Interviewer: The target is the small CPxCG-related zinc finger protein from Halobacteria.

Target sequence: MVERTYRCSNCLDNTVSRGFDVSHLSVTCGDCGEFARFVNDDVFEQYRAFEEAPPDHLEWDRLDRAEKFMISDQVVREGRSIEDFEITEA

Starting nanobody, numbered sequentially: QLQLVETGGGLVKPGGSLRLSCVVSGFPVNDYSMAWVRQAPGKELEWVSTISVSKGKIYYEDSVRGRFTISTDNAKNTLYLQMSSLKPEDTAVYYCARIITVKPKGEPPEDPWGQGTQVTVSS

This is the structural model for those sequences.
Amino acid sequence: MVERTYRCSNCLDNTVSRGFDVSHLSVTCGDCGEFARFVNDDVFEQYRAFEEAPPDHLEWDRLDRAEKFMISDQVVREGRSIEDFEITEA
Amino acid sequence: QLQLVETGGGLVKPGGSLRLSCVVSGFPVNDYSMAWVRQAPGKELEWVSTISVSKGKIYYEDSVRGRFTISTDNAKNTLYLQMSSLKPEDTAVYYCARIITVKPKGEPPEDPWGQGTQVTVSS
């Protein structure tokens, strides 16, 4: 059984552990009180790496945090290149 | 599965009020910027209001500012549009939408609309 850590995407502080390996789960966060998506720590670490070194072509600071997590998830768990993403036209 | 379901429309007299609801499934409503748009018969879609997560701000189209209020209830995973002082020109099908800023290259934009809810303002 492989244990994975999941981090609250709302407060970014609280974690829970589970015996399964998925991209995220949804539970009520014991710290912030919100029903929240908890992202796998591998997704969170990729998100943090992008926060430190944002992709040049995406206007990273314009994105909602959920979009940043979606990209991070697809890069680390689906094997996509960051270059496979583009800003949508209005 | 991602799903948006609009409710709360109806027939109302000018000056009346309605509250539209958009029940969201598949993502937490406060994670993404959300919008209301509307389409009157024979017209193009018109943007009504946005609650922007990335900017932490709420925006309204000029003709509805002061009359309409956008809000969310995270406990119910629901987006609202409170409409007051309704006018005949507000008659339209109202849709809620998730705002998506980024997508994979070569893929069409996601169509995030619900089925819509009809609002009719008539004397």

Designer: Every structure and binding outcome discussed here is a computational prediction rather than a measurement.

Interviewer: The binder's S54, in CDR2, hydrogen-bonds to target R62 and D64, and the backbone of its I100, in CDR3, bonds to target T88. Is it a worse binder after S54E+I100R?

Designer: No, predicted binding is about the same, so the starting design remains the parent. E54 sits near the like charge of target D64, and R100 only grazes target E67 and T88.

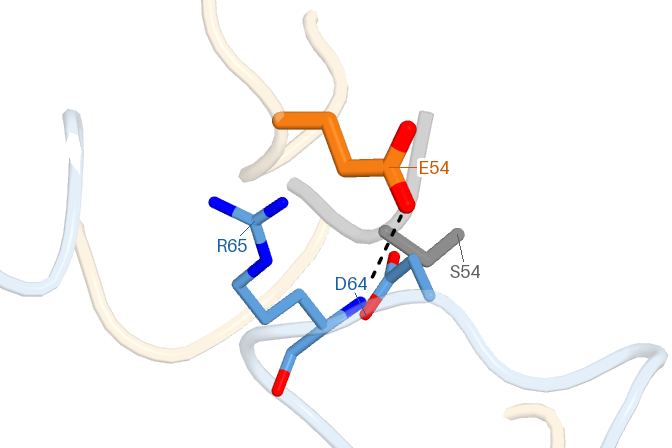
S54E with the old binder overlaid on the new pose, showing the old side chain in gray, the new in orange and target D64 and R65 in blue. Throughout, dashed lines are the polar contacts of just the one model drawn; the text follows the consensus of the predictions, so the two can differ.

Interviewer: In CDR3, K105 hydrogen-bonds to the backbone of target E83 and D84 and lies against F85 and E86. Does S54E+K105R leave affinity intact?

Designer: No, predicted affinity drops. No reliable pose emerges, so contacts cannot tell us which mutation is responsible.

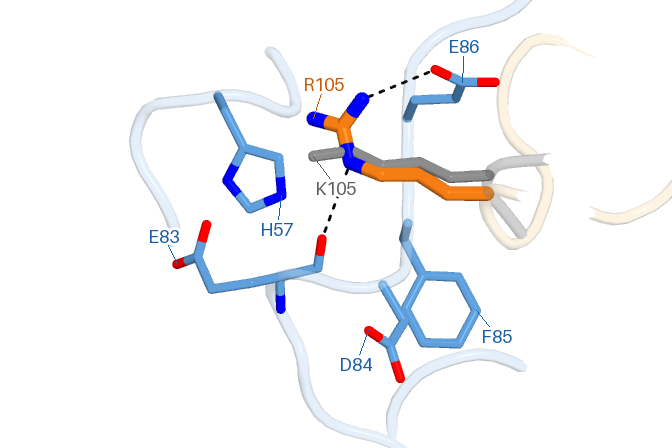
K105R with target E83, D84, F85 and E86.

Interviewer: I99 in CDR3 only brushes target D64 and E67. Estimate whether I99Y improves, impairs or maintains binding.

Designer: It likely impairs binding. The modelled placement is uncertain; perhaps the ring fits poorly in this version of the loop.

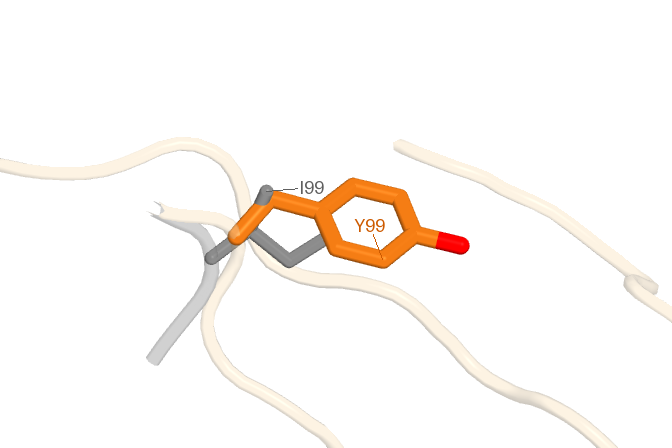
I99Y, with no target residue near enough to draw.

Interviewer: True or false: I99K, at that same lightly touching position, strengthens binding.

Designer: False; predicted binding gets weaker, again without a dependable pose. Nearby acidic target residues are apparently not enough to make a positive charge useful here.

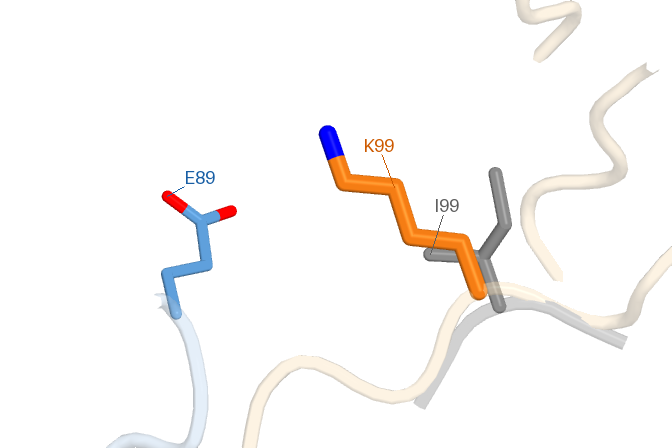
I99K with target E89.

Interviewer: S33 in CDR1 hydrogen-bonds to target D64 through both backbone and side chain. How does S33N change affinity?

Designer: It probably lowers it, and the prediction settles on no clear pose. The longer amide may be unable to reproduce the short hydroxyl's bonding geometry.

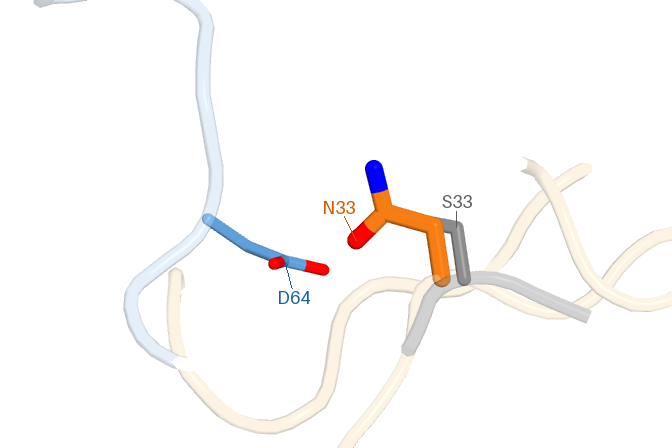
S33N with target D64.

Interviewer: Next to I100 and its backbone bond to target T88, the binder's T101 touches target L63 and hydrogen-bonds to E67 and T88. Does I100R+T101E make the binder less sticky?

Designer: No, it is predicted to be stickier and becomes the parent. R100 forms salt bridges with target D64 and E67, bonds to the backbone of R62 despite their like charges, and rests against L63, I87 and E89. E101 keeps the backbone pairing with target T88, and binder I99 now pairs with target A90. Since R100 made little contact alongside T101, replacing the threonine may free this acidic patch for it.

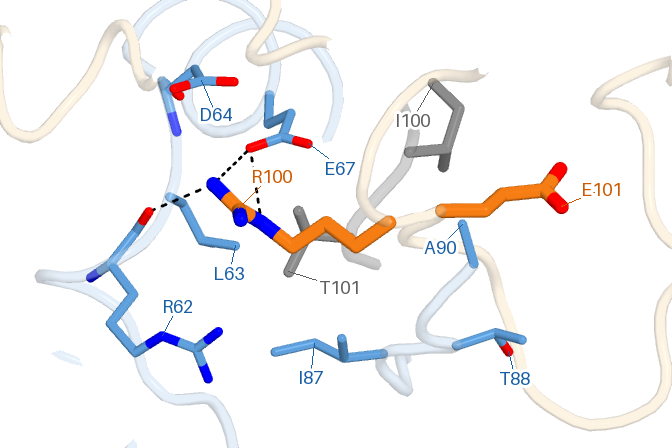
I100R+T101E with target R62, L63, D64, E67, I87 and T88.

Interviewer: The binder's S33 and S54 both still hydrogen-bond to target D64. Is S33T+S54E a worse binder than the parent?

Designer: No, it is predicted to bind better, and both mutations carry forward. T33 keeps the bonds to target D64. E54 lies near that like charge but bonds to the backbone of target R65, while binder K55 reaches the backbone of target L63. These bonds may outweigh the repulsion, though neither mutation can be credited alone.

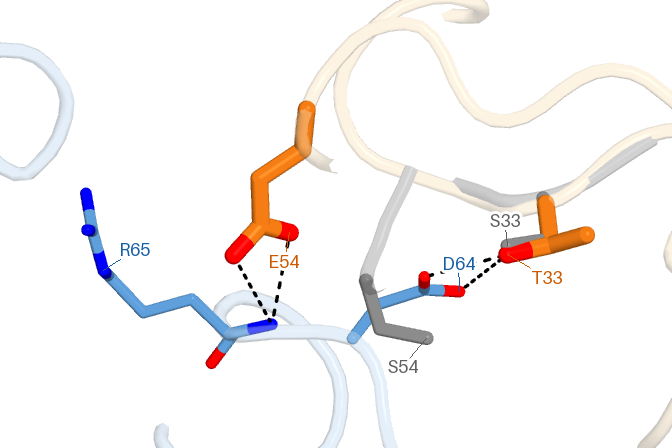
S33T+S54E with target D64 and R65, the old binder overlaid on the new pose.

Interviewer: In CDR3, R98 skims target A90, I99 pairs with that residue's backbone, and K105 contacts target E83, D84 and E86. Does R98K+I99Y+K105R leave affinity where it is?

Designer: No, predicted affinity actually increases, making this the parent. Y99 adds packing and a hydrogen bond with target E89, R105 adds a salt bridge to target E86, and K98 remains peripheral. The new contacts plausibly help, but their shares are unknown. I99Y and K105R each appeared in a losing variant earlier, so their value seems to depend on the surrounding sequence.

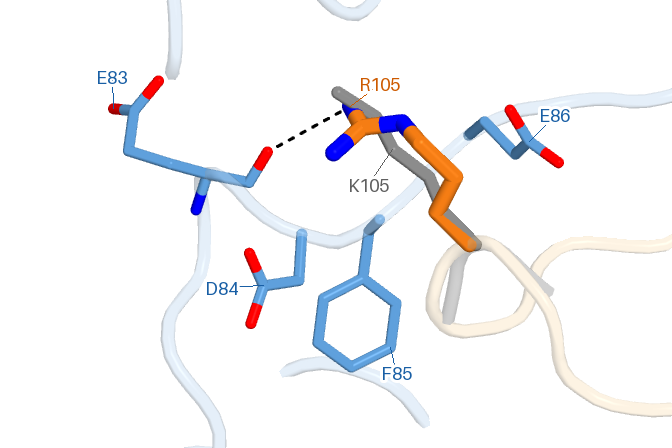
K105R with target E83, D84, F85 and E86.

Interviewer: D111 in CDR3 has no lasting contact with the target. Would you expect D111N to improve, impair or maintain binding?

Designer: It is expected to improve binding, and it joins the parent. N111 has no lasting contact either, although framework V37 now meets target A90. The contacts do not really explain the gain; an indirect effect on the loop is possible.

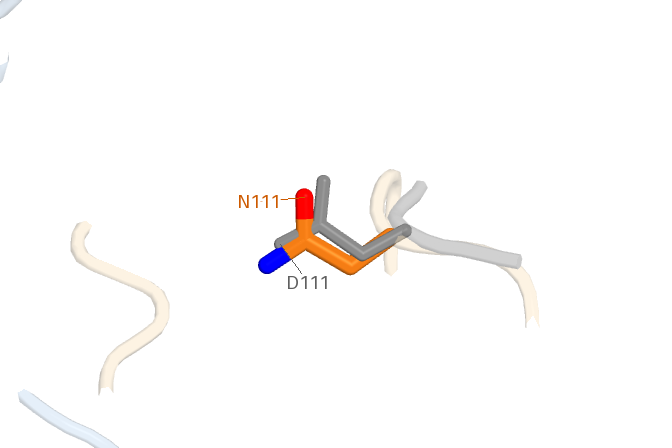
D111N, with no target residue near enough to draw.

Interviewer: The binder's R100 bridges to target D64 and E67 and bonds to the backbone of R62. True or false: R100M strengthens binding.

Designer: False; computed binding weakens. Methionine lies against target R62, L63 and I87 but makes none of those polar bonds, which suggests that packing cannot replace them.

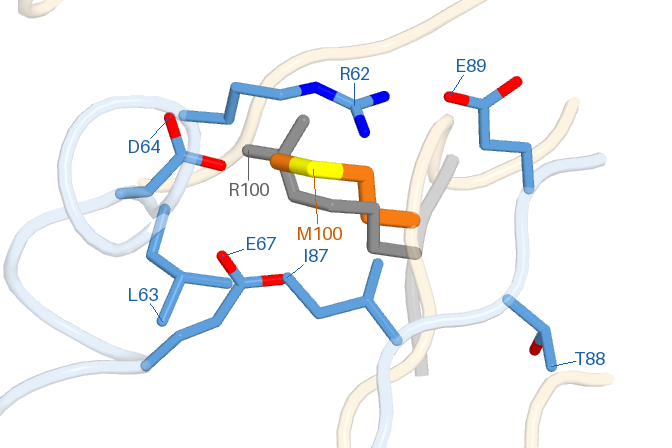
R100M with target R62, L63, D64, E67 and I87.

Interviewer: How does R100V, replacing that same salt-bridging arginine, change affinity?

Designer: It lowers predicted affinity sharply. V100 rests only against target I87. Short and branched, valine probably sacrifices reach as well as charge, which would explain a larger loss than with methionine.

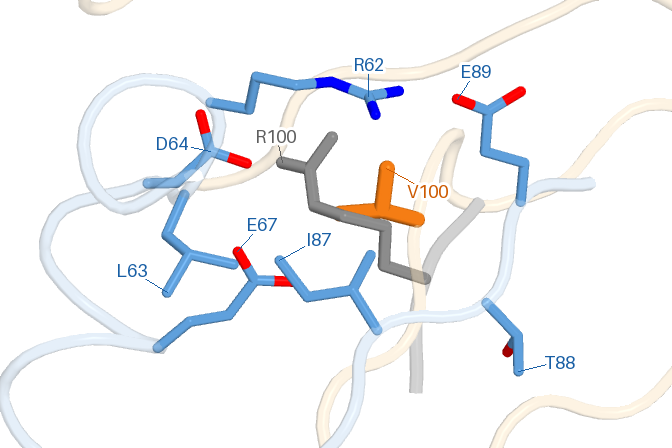
R100V with target R62, L63, D64, E67 and I87.

Interviewer: Beside R100 and its salt bridges, binder E101 pairs with the backbone of target T88. Does R100I+E101I make the binder less sticky?

Designer: Yes, far less sticky in the prediction. I101 preserves the backbone pairing, but I100 hardly engages the target. The resemblance to valine points toward position 100, although E101I may contribute.

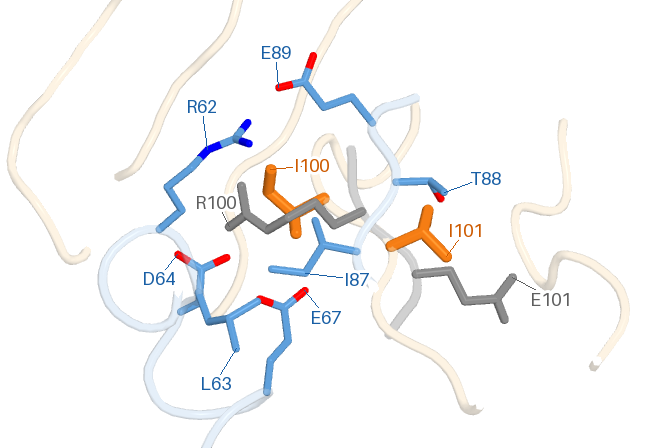
R100I+E101I with target D64, E67, I87 and T88.

Interviewer: The binder's K98 just brushes target A90, and its R105 has a salt bridge to target E86. Is K98Y+R105K a worse binder than the parent?

Designer: Yes, it is modelled to bind worse. Y98 remains marginal, while K105 keeps the bonds to the target backbone but lacks the salt bridge. Binder V37 also leaves target A90. The missing bridge is a plausible cause, though the two mutations are not separated.

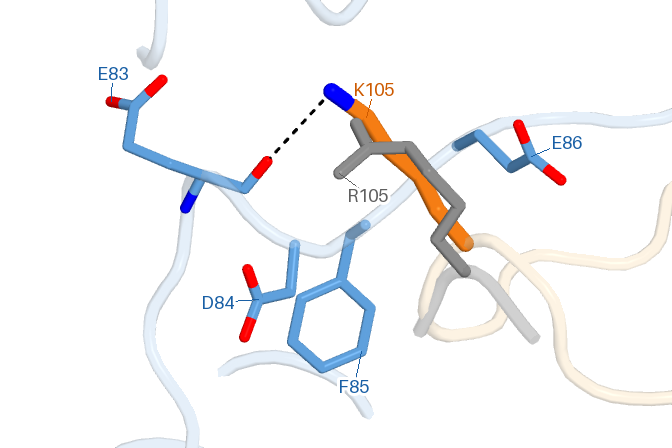
R105K with target E83, D84, F85 and E86.

Interviewer: In CDR2, E54 bonds to the backbone of target R65, and K55 contacts target R62 and L63. G106 in CDR3 grazes target E86. Does E54R+K55A+G106R leave affinity intact?

Designer: No, predicted affinity drops. R54 bonds to target N10 instead, and neither A55 nor R106 holds a consistent contact. Losing CDR2's grip on the target backbone may cost more than relieving the repulsion with target D64 returns.

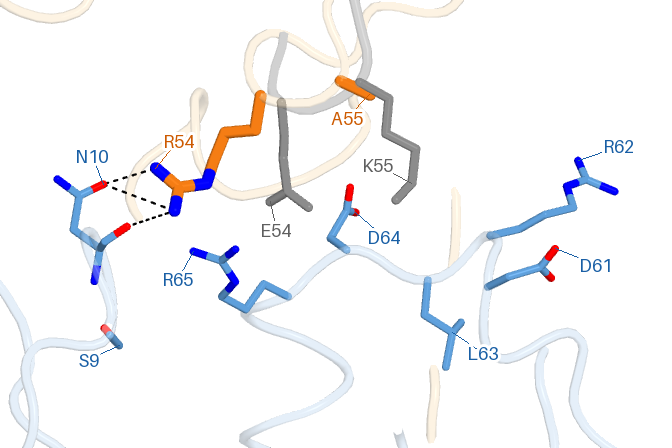
E54R+K55A with target N10, R62, L63, D64 and R65.

Interviewer: D31 in CDR1 lightly touches target D64 and A66. Estimate the effect of D31N on binding.

Designer: It is expected to maintain binding, and the parent keeps D31. N31 makes only glancing contact with target N10, D64 and A66, so this charge probably matters little.

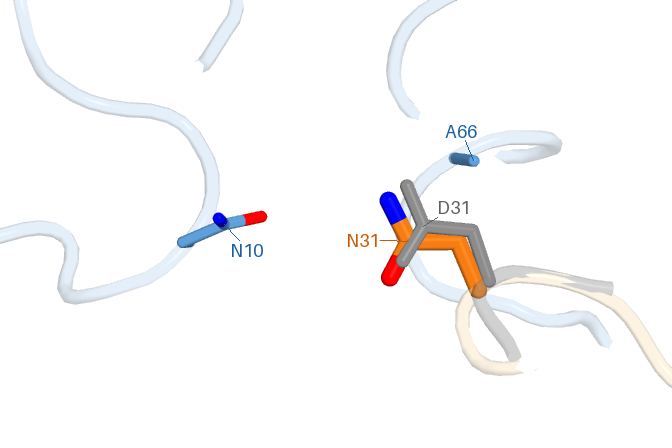
D31N with target N10 and A66.

Interviewer: The binder's Y99 leans on and hydrogen-bonds to target E89, besides pairing with A90. True or false: Y99N strengthens binding.

Designer: False; predicted binding gets weaker. N99 retains the backbone bond to target A90 but loses the contacts with E89. Asparagine can hydrogen-bond, yet presumably lacks the ring's length and surface.

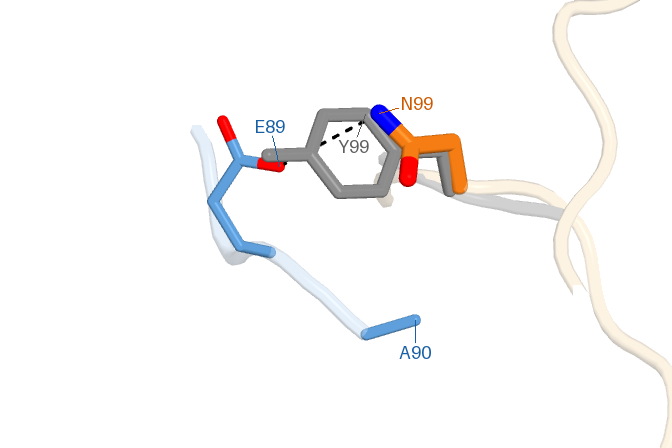
Y99N with target E89 and A90.

Interviewer: Binder T33 hydrogen-bonds to target D64, which R100 also engages along with target E67. How does T33S+R100L change affinity?

Designer: The prediction is that it lowers it. S33 keeps its bonds, and L100 nestles against target R62, L63, I87 and E89 without any salt bridge. That echoes methionine and suggests the missing charge matters, though T33S could play a part.

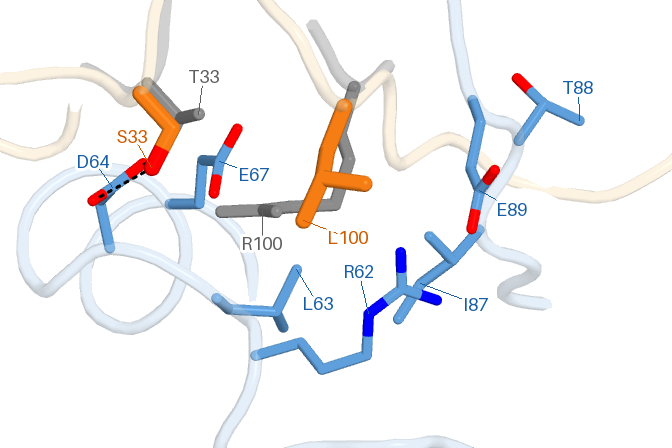
T33S+R100L with target R62, L63, D64, E67, I87 and E89.

Interviewer: Binder D31 sits at the fringe near target D64 and A66, and binder E101 pairs with target T88. Does D31M+E101Q make the binder less sticky?

Designer: Yes, it is computed to be less sticky. M31 stays at the fringe and Q101 keeps the pairing. Binder V37 loses target A90, but R100 and V102 gain packing, so the contacts offer no clear explanation.

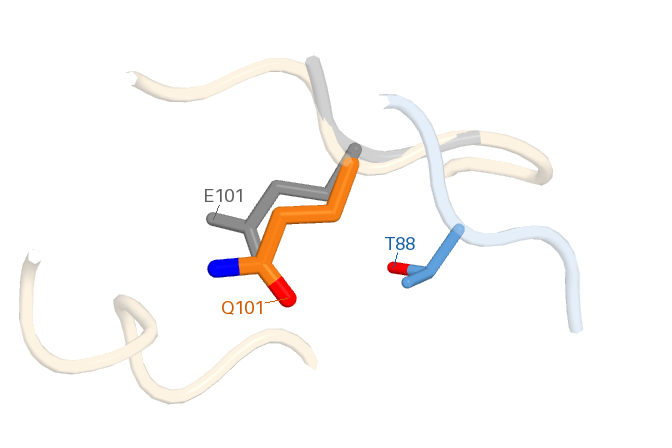
E101Q with target T88.

Interviewer: The binder's T33 holds target D64 by both hydroxyl and backbone. Is T33Y a worse binder than the parent?

Designer: Yes, it is predicted to bind far worse, with no trustworthy pose. Tyrosine carries its hydroxyl much farther out. Together with S33N, this suggests the site suits only a small side chain.

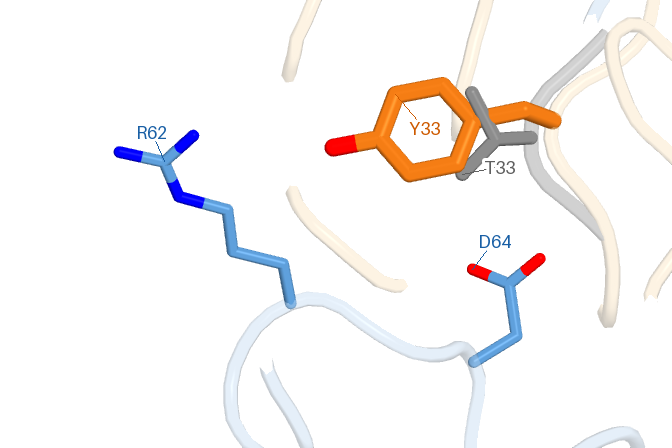
T33Y with target R62 and D64.

Interviewer: Which design comes out best overall?

Designer: The one carrying S33T+S54E+R98K+I99Y+I100R+T101E+K105R+D111N. It is predicted to bind far better than the starting nanobody, with moderate confidence in the modelled interface.

Its sequence: QLQLVETGGGLVKPGGSLRLSCVVSGFPVNDYTMAWVRQAPGKELEWVSTISVEKGKIYYEDSVRGRFTISTDNAKNTLYLQMSSLKPEDTAVYYCAKYREVKPRGEPPENPWGQGTQVTVSS

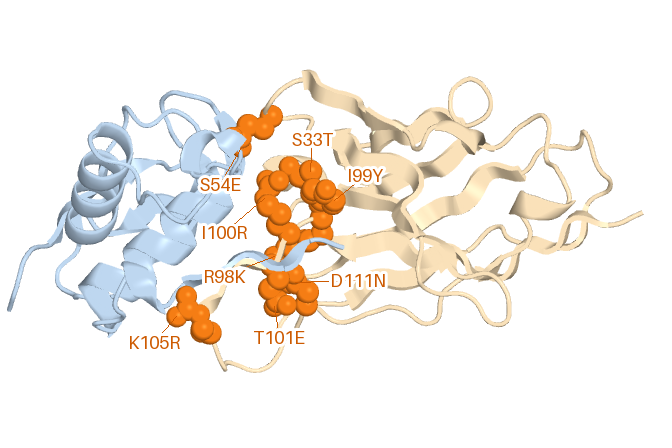
The whole final complex, with the target pale blue, the binder pale orange and side chains that differ from the start as orange spheres.

Interviewer: What does this target want from a binder?

Designer: The predictions favor a CDR3 that runs along the target's C-terminal strand, with binder positions 99, 101, 103 and 105 pairing backbone to backbone with target A90, T88, E86 and D84. Its side chains then complement a largely acidic surface. Arginine at 100, alongside glutamate at 101, reaches target D64 and E67. In that setting, tyrosine at 99 meets target E89, and K103 and R105 bridge to target E86. Binder V102 and P104 supply packing and E107 bridges to target R80, though no variant tests these or K103.

Outside CDR3, the predictions favor a small hydroxyl side chain at 33 for target D64, and E54 and K55 bonding to the nearby target backbone. They also prefer asparagine to aspartate at binder position 111, for unclear reasons. They argue against larger residues at 33, shortening Y99 to asparagine, and hydrophobic replacements for R100, especially valine and probably isoleucine. Positive charge appears to help where it can reach a specific partner, and adding it elsewhere brings no predicted gain.